The binder covered one face of a helix in the target, a DUF1330 domain-containing protein from the Terrabacteria group, and reached onto neighbouring strands. This surface mixed charged side chains with small nonpolar patches.

Target sequence: MVHVLVTMKDNPNEPEALAEYKRRATAIRDGYGAELVLRMNVGERLVGALAEESIRLLRFPSADHVRGWLNDPRYLEIIPLREKGYERVTVTILEDIS

Starting minibinder, 79 residues: DDFFSRLFESRRTARRIREAYERLPSRRDREYVERELRRIARSAERRYRRRRGGRRRRRRRWRRYFDGWTPQDLYYLLQ

Structure prediction before any mutation:
């Protein structure tokens, strides 16, 4: 199992592109065994300059599943929607410290 | 009814979406979904006006954007 941190800031001018991206990306993602672990908004910013406004913590069976998702031809087709619907978005594999 | 009937032309679709909305596990999720649906609707309406010269000749033609939506689309909005 691996965890994936997704951070995002929506582009409020492109809600249709964002909705369409979420629909297609999530349907593909679910095919790779993804589980939504945590869904949160960024609250008060205390130290630093985190630009994103919300986060998701996902869990996948392996890093290969994460890479499979992001390299799926169906996912590659919707990257323009991702870029249109989000002002900022990151996807990062997290590693266990221990 | 009110909000969902304004967004969806089909009474069946409006009812199905409203029922799924009401089953969302938290008030925060329901508020987010409603806010995003309103944002989508406003954006679709603006696009319709721009393409048609800014006049409102026919009520709610922008609702065609929502054609084919199902309860699953609320799940996707929350992702």
């Amino acid at each position: 199992m691996v965890h994936v941190l997704v951070t995002m800031k929506d582009n409020p001018n492109e809600p249709e592109a964002l909705a369409e991206y979420k629909r297609r990306a999530t349907a593909i993602r679910d095919g790779y065994g993804a589980e939504l672990v945590l869904r949160m908004n960024v609250g008060e910013r205390l130290v630093g300059a985190l630009a994103e406004e919300s986060i998701r913590l996902l869990r996948f069976p392996s890093a290969d599943h994460v890479r499979g998702w992001l390299n799926d031809p169906r996912y590659l087709e919707i990257i323009p929607l991702r870029e249109k619907g989000y002002e900022r978005v990151t996807v990062t594999i997290l590693e266990d410290i221990s | 009814d009110d909000f969902f009937s304004r967004l969806f032309e089909s009474r069946r679709t409006a009812r199905r979406i409203r029922e799924a909305y009401e089953r969302l596990p938290s008030r925060r999720d329901r508020e987010y979904v409603e806010r995003e649906l309103r944002r989508i609707a406003r954006s679709a309406e603006r696009r319709y006006r721009r393409r048609r010269g800014g006049r409102r000749r026919r009520r709610r033609r922008w609702r065609r954007y929502f054609d084919g939506w199902t309860p699953q689309d609320l799940y996707y909005l929350l992702q």

Every verdict on binding, like every structure, came from a prediction of the interface rather than a measurement. Each round made substitutions in the incumbent, the best binder so far.

## Round 1: p.Ile40Leu + p.Ser43Gln + p.Arg47Leu

These helix 3 substitutions brought a large predicted loss. Binder Ile40 and Ser43 had rested on target Pro15, with Ser43 hydrogen-bonding to target Glu16 and Arg47 forming salt bridges to target Glu14 and Glu16. The variant could not be placed reliably. Removing the positive charge may have hurt, but no substitution was isolated.

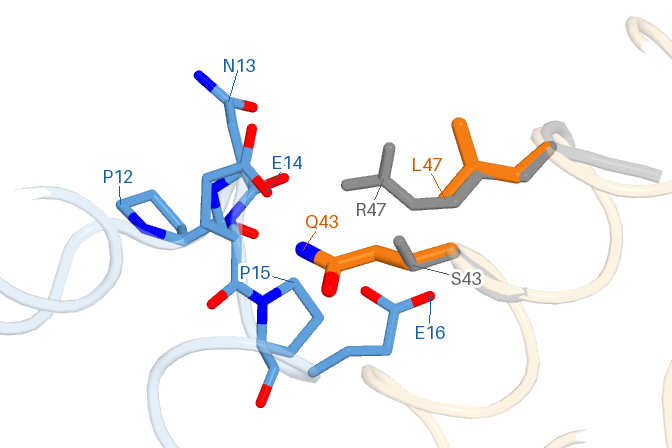
Binder p.Arg47Leu and p.Ser43Gln, laid onto the earlier pose near target Pro12 through Glu16, with old side chains gray, new ones orange and target residues blue. These views use one predicted model apiece and draw its polar contacts as dashes; the discussion ignores those that don't recur across predictions.

## Round 2: p.Ile40Thr

Alone, p.Ile40Thr caused a large predicted loss and left no trustworthy pose. Threonine branches like isoleucine but is smaller and polar, so it probably covered the nonpolar ring of target Pro15 less well.

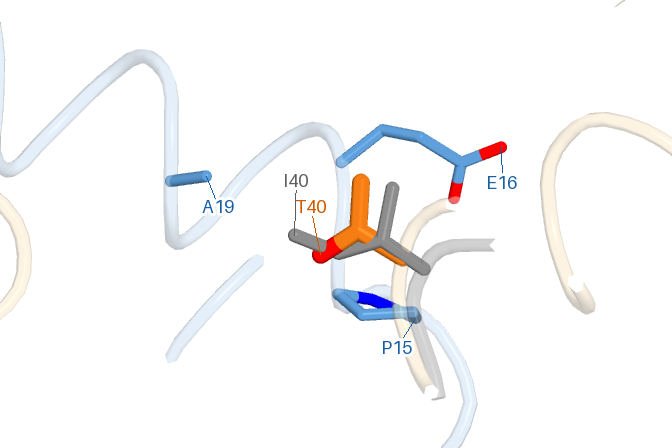
Binder p.Ile40Thr beside target Pro15, Glu16 and Ala19.

## Round 3: p.Leu77Asp

A large predicted loss followed p.Leu77Asp, and the starting design remained the incumbent. In helix 4, binder Leu77 had lain against target Ala19 and made a backbone hydrogen bond to target Lys22. No dependable pose emerged, but a carboxylate would plausibly be costly to bury against alanine's methyl group.

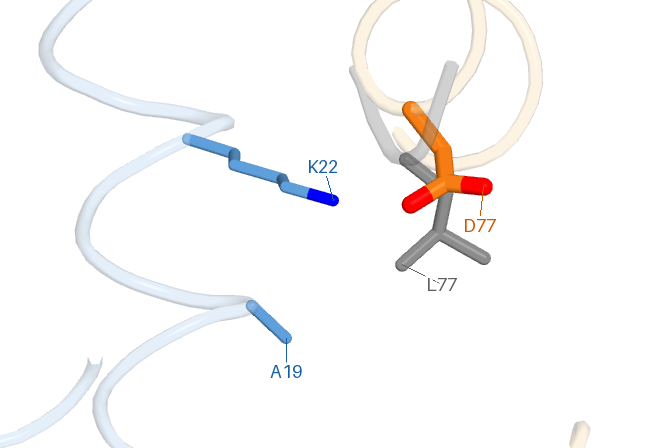
Binder p.Leu77Asp with target Ala19 and Lys22.

## Round 4: p.Arg39Leu

With p.Arg39Leu came a predicted gain and a new incumbent. Both side chains touched target Pro15 from helix 3, but leucine presumably suited that ring better by bringing no charge. Elsewhere, binder Tyr32 gained a hydrogen bond to target Asp10 and binder Leu78 a backbone one to target Arg56, while binder Ala44 lost its backbone bond to target Glu16.

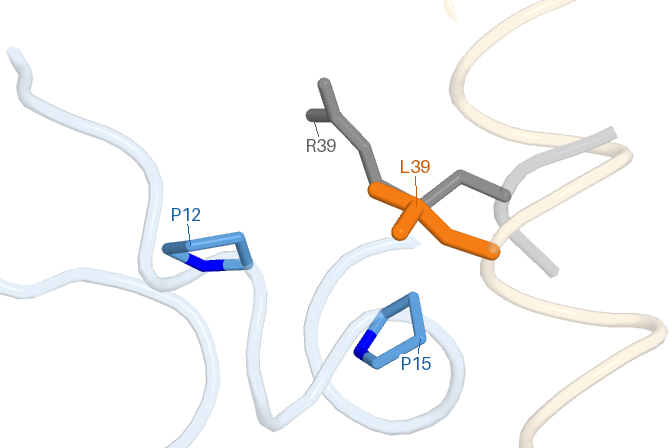
Binder p.Arg39Leu near target Pro12 and Pro15.

## Round 5: p.Ile40Thr

Retried on the new incumbent, p.Ile40Thr again produced a large predicted loss. The side chain traded target Pro15 for Glu16, and binder Gln79 lost a backbone hydrogen bond to target Lys22. New contacts, including binder Trp69 and Asp73 against target Arg23, apparently could not compensate.

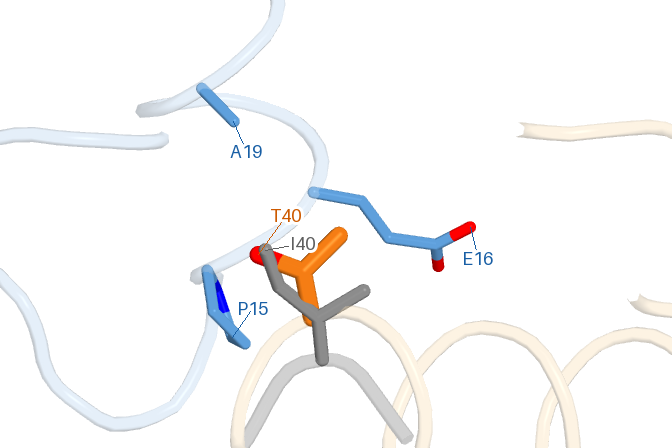
Target Pro15, Glu16 and Ala19 around binder p.Ile40Thr.

## Round 6: p.Glu36Leu + p.Arg47Gly

This pair left predicted binding about level and was not kept. Binder Glu36 had sat near the like-charged target Asp10, whereas leucine leaned on target Pro15. Glycine gave up binder Arg47's salt bridge to target Glu16. Relieving a repulsion and losing an attraction may have cancelled out.

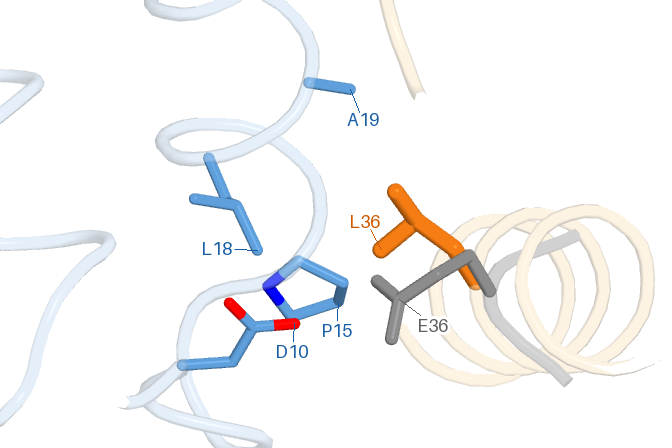
Binder p.Glu36Leu with target Asp10, Pro15, Leu18 and Ala19.

## Round 7: p.Ala44Leu

The prediction hardly moved with p.Ala44Leu, so the incumbent stayed. In helix 3, binder Ala44 had only grazed target Glu16. Leucine made fuller contact, but nonpolar bulk against a charged residue seemed to offer little.

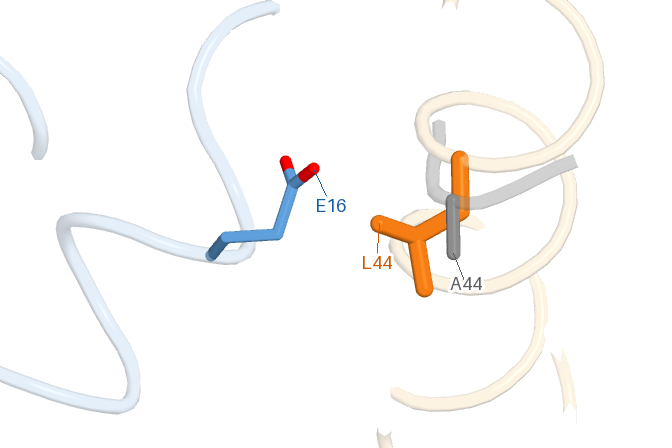
Binder p.Ala44Leu beside target Glu16.

## Round 8: p.Ser43Arg + p.Tyr76Leu + p.Leu78Gln

The result was a large predicted loss, with no reliable pose. Binder Ser43 had fitted against target Pro15 and Glu16, binder Tyr76 against target Arg23 and Thr26, and binder Leu78 against target Arg39. Arginine may have crowded the space serine occupied, though any of the substitutions could have been responsible.

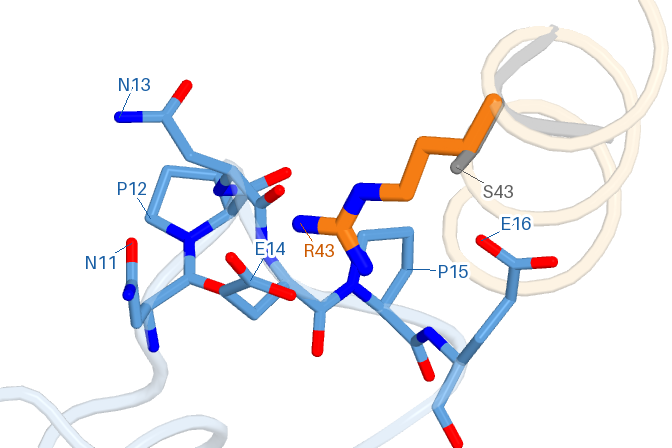
Binder p.Ser43Arg, laid onto the earlier pose near target Asn11 through Glu16.

## Round 9: p.Arg63Thr + p.Tyr65Phe + p.Tyr76Asn

Together these yielded a predicted gain and were carried forward. In the binder's loop, position 63 made no lasting contact before or after, while Phe65 kept target Glu16 and added Ala19, a nonpolar partner for a ring lacking its hydroxyl. Binder Asn76 retained target Arg23 but lost Thr26, and binder Gln79 lost its backbone bond to target Lys22. The contacts did not reveal which substitution helped.

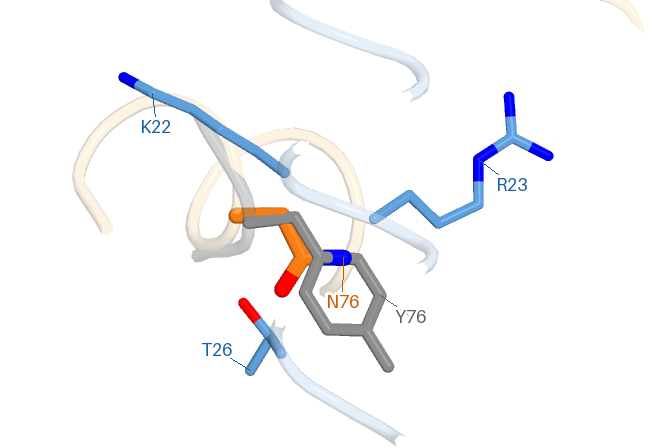
Binder p.Tyr76Asn with target Lys22, Arg23 and Thr26.

## Round 10: p.Ile40Thr

This time p.Ile40Thr gave a predicted loss, milder than before, and was again discarded. Threonine hydrogen-bonded to the backbone of target Pro15 and touched target Glu16. Even with a partner for its hydroxyl, it apparently could not replace isoleucine's nonpolar fit.

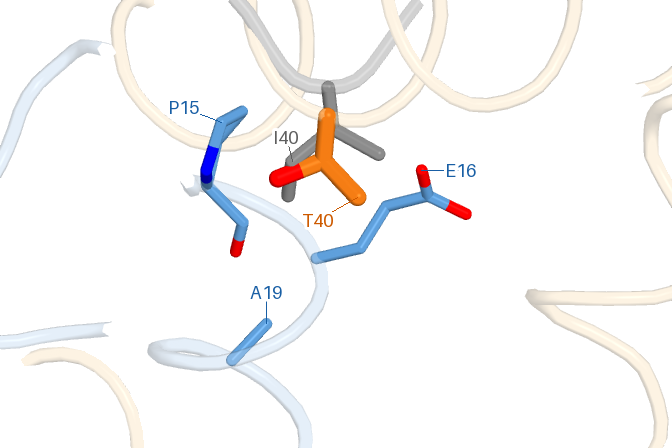
Binder p.Ile40Thr near target Pro15, Glu16 and Ala19.

## Round 11: p.Glu36Ile + p.Ala44Leu

A predicted gain made this variant the incumbent. Binder Ile36 only brushed target Asp10, Pro15 and Leu18, and binder Leu44 scarcely reached target Glu16. Elsewhere, binder Asp73 settled against target Arg23, while binder Leu78 left target Arg39. Since p.Ala44Leu alone had been neutral, relief of the repulsion with target Asp10 was the likelier explanation, although that test had used an earlier incumbent.

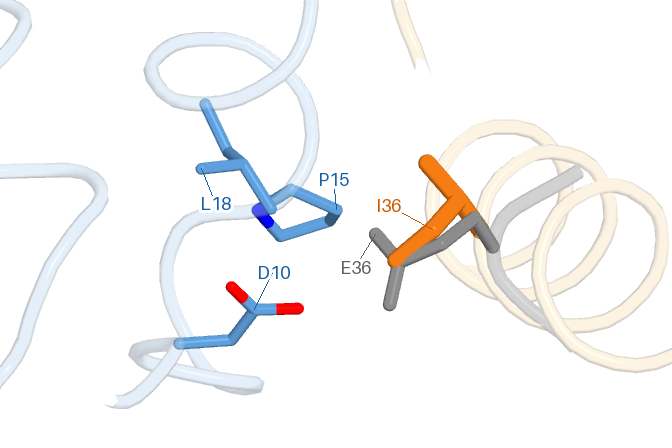
Binder p.Glu36Ile with target Asp10, Pro15 and Leu18.

## Round 12: p.Asp29Ala + p.Tyr32Lys + p.Ile36Arg

These helix 3 substitutions led to a large predicted loss. Alanine removed binder Asp29's salt bridge to target Arg39. Binder Lys32 exchanged tyrosine's hydrogen bonds to target Asp10 and Lys22 for others to target Asn41 and Ser54. Binder Arg36 paired with target Asp10 but approached target Lys22, and both new positive charges lay near target Arg56. Repulsion and lost contacts probably outweighed the new bonds.

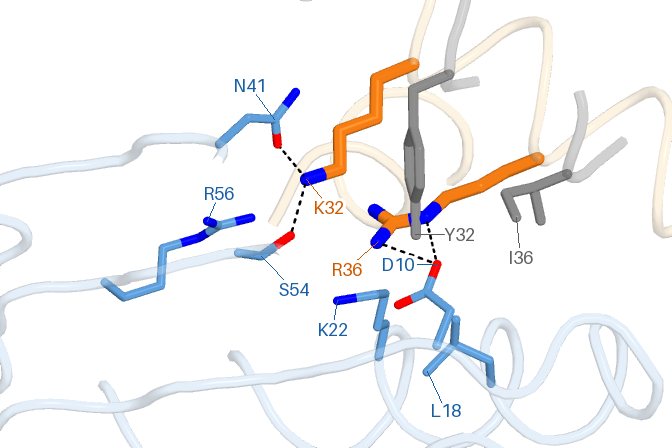
Binder p.Tyr32Lys and p.Ile36Arg among target Asp10, Leu18, Lys22, Asn41, Ser54 and Arg56.

## Round 13: p.Ile36Glu + p.Leu39Arg + p.Asn76Tyr

Restoring these starting residues meant a large predicted loss. Binder Glu36 had no stable partner, Arg39 still met target Pro15, and Tyr76 regained target Thr26. Binder Arg47 recovered its salt bridge to target Glu14, but the hydrogen bonds gained in round 4 disappeared. This was consistent with binder Leu39 mattering, without isolating it.

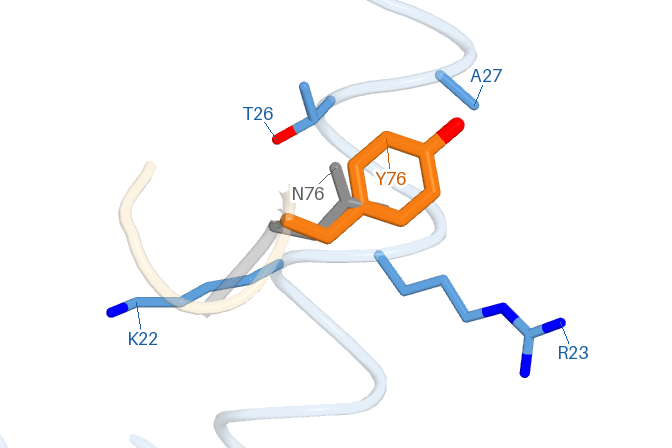
Binder p.Asn76Tyr with target Lys22, Arg23, Thr26 and Ala27.

## Round 14: p.Asp1Met

Predicted binding was essentially unchanged by p.Asp1Met, which was not retained. Neither residue at the binder's amino terminus engaged the target steadily.

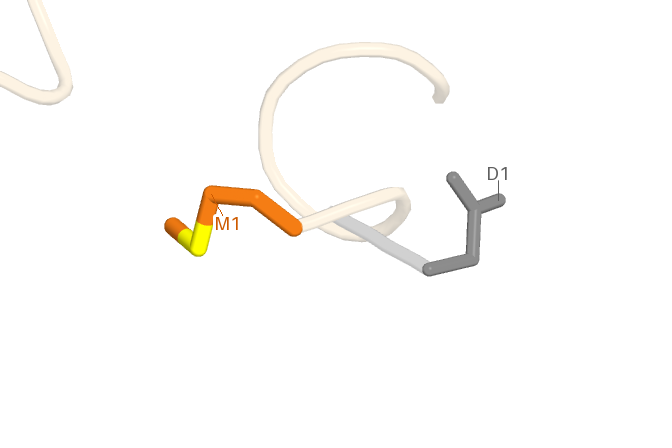
Binder p.Asp1Met, with the old binder laid onto the new pose and no target residue close enough to draw.

## Round 15: p.Asp29Thr + p.Ile40Gln + p.Arg47Val

This combination suffered a large predicted loss and could not be positioned with confidence. It removed the charges that had paired with target Arg39 and Glu16, and put a polar side chain where isoleucine had covered target Pro15 and Glu16. Each change could have contributed.

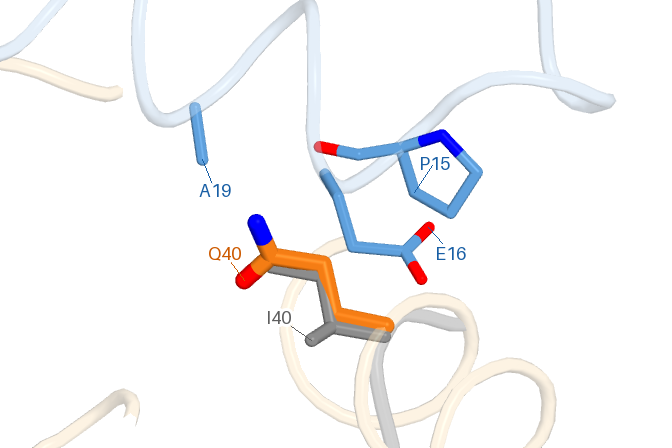
Binder p.Ile40Gln, laid onto the earlier pose near target Pro15, Glu16 and Ala19.

## Round 16: p.Leu24Ile

No clear predicted gain or loss came from p.Leu24Ile, and the incumbent stood. Neither side chain at this loop position held a target contact, although binder Leu78 returned to target Arg39.

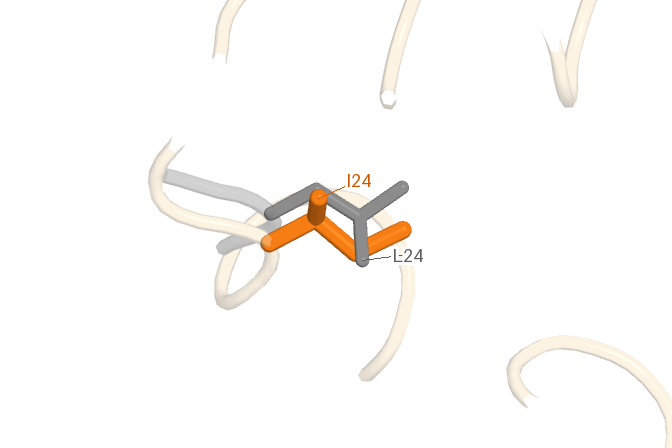
Binder p.Leu24Ile, with no target residue close enough to draw.

## What the predictions favored

The best design was the incumbent from round 11, a large predicted gain over the start. It carried p.Glu36Ile + p.Arg39Leu + p.Ala44Leu + p.Arg63Thr + p.Tyr65Phe + p.Tyr76Asn.

Final sequence: DDFFSRLFESRRTARRIREAYERLPSRRDREYVERILRLIARSLERRYRRRRGGRRRRRRRWTRFFDGWTPQDLYNLLQ

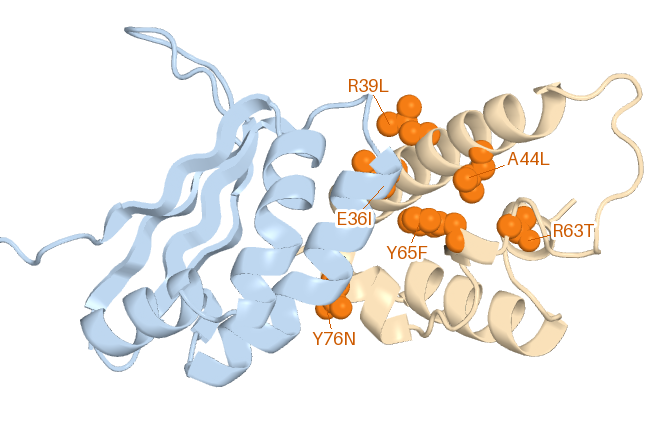
The final complex, with the target pale blue, the binder pale orange and side chains that differ from the start as orange spheres.

The predictions favored nonpolar side chains around target Pro15. The clearest evidence supported leucine over arginine at binder position 39 and isoleucine over threonine at 40. Binder Leu77 against target Ala19 likewise did not tolerate aspartate. Combined substitutions suggested an uncharged, nonpolar residue at binder position 36, while binder Phe65 and Asn76 were favored only as part of a group.

Polar contacts framed this patch: binder Asp29 with target Arg39, binder Tyr32 with target Asp10 and Lys22, binder Ser43 and Arg47 with target Glu16, and the binder's carboxyl end with target Arg29 and Arg56. None was tested alone, but the best design held them all. On balance, the predictions favored preserving that frame while avoiding a polar residue at binder position 40, a charge at 36, 39 or 77, and positive side chains near target Lys22 and Arg56.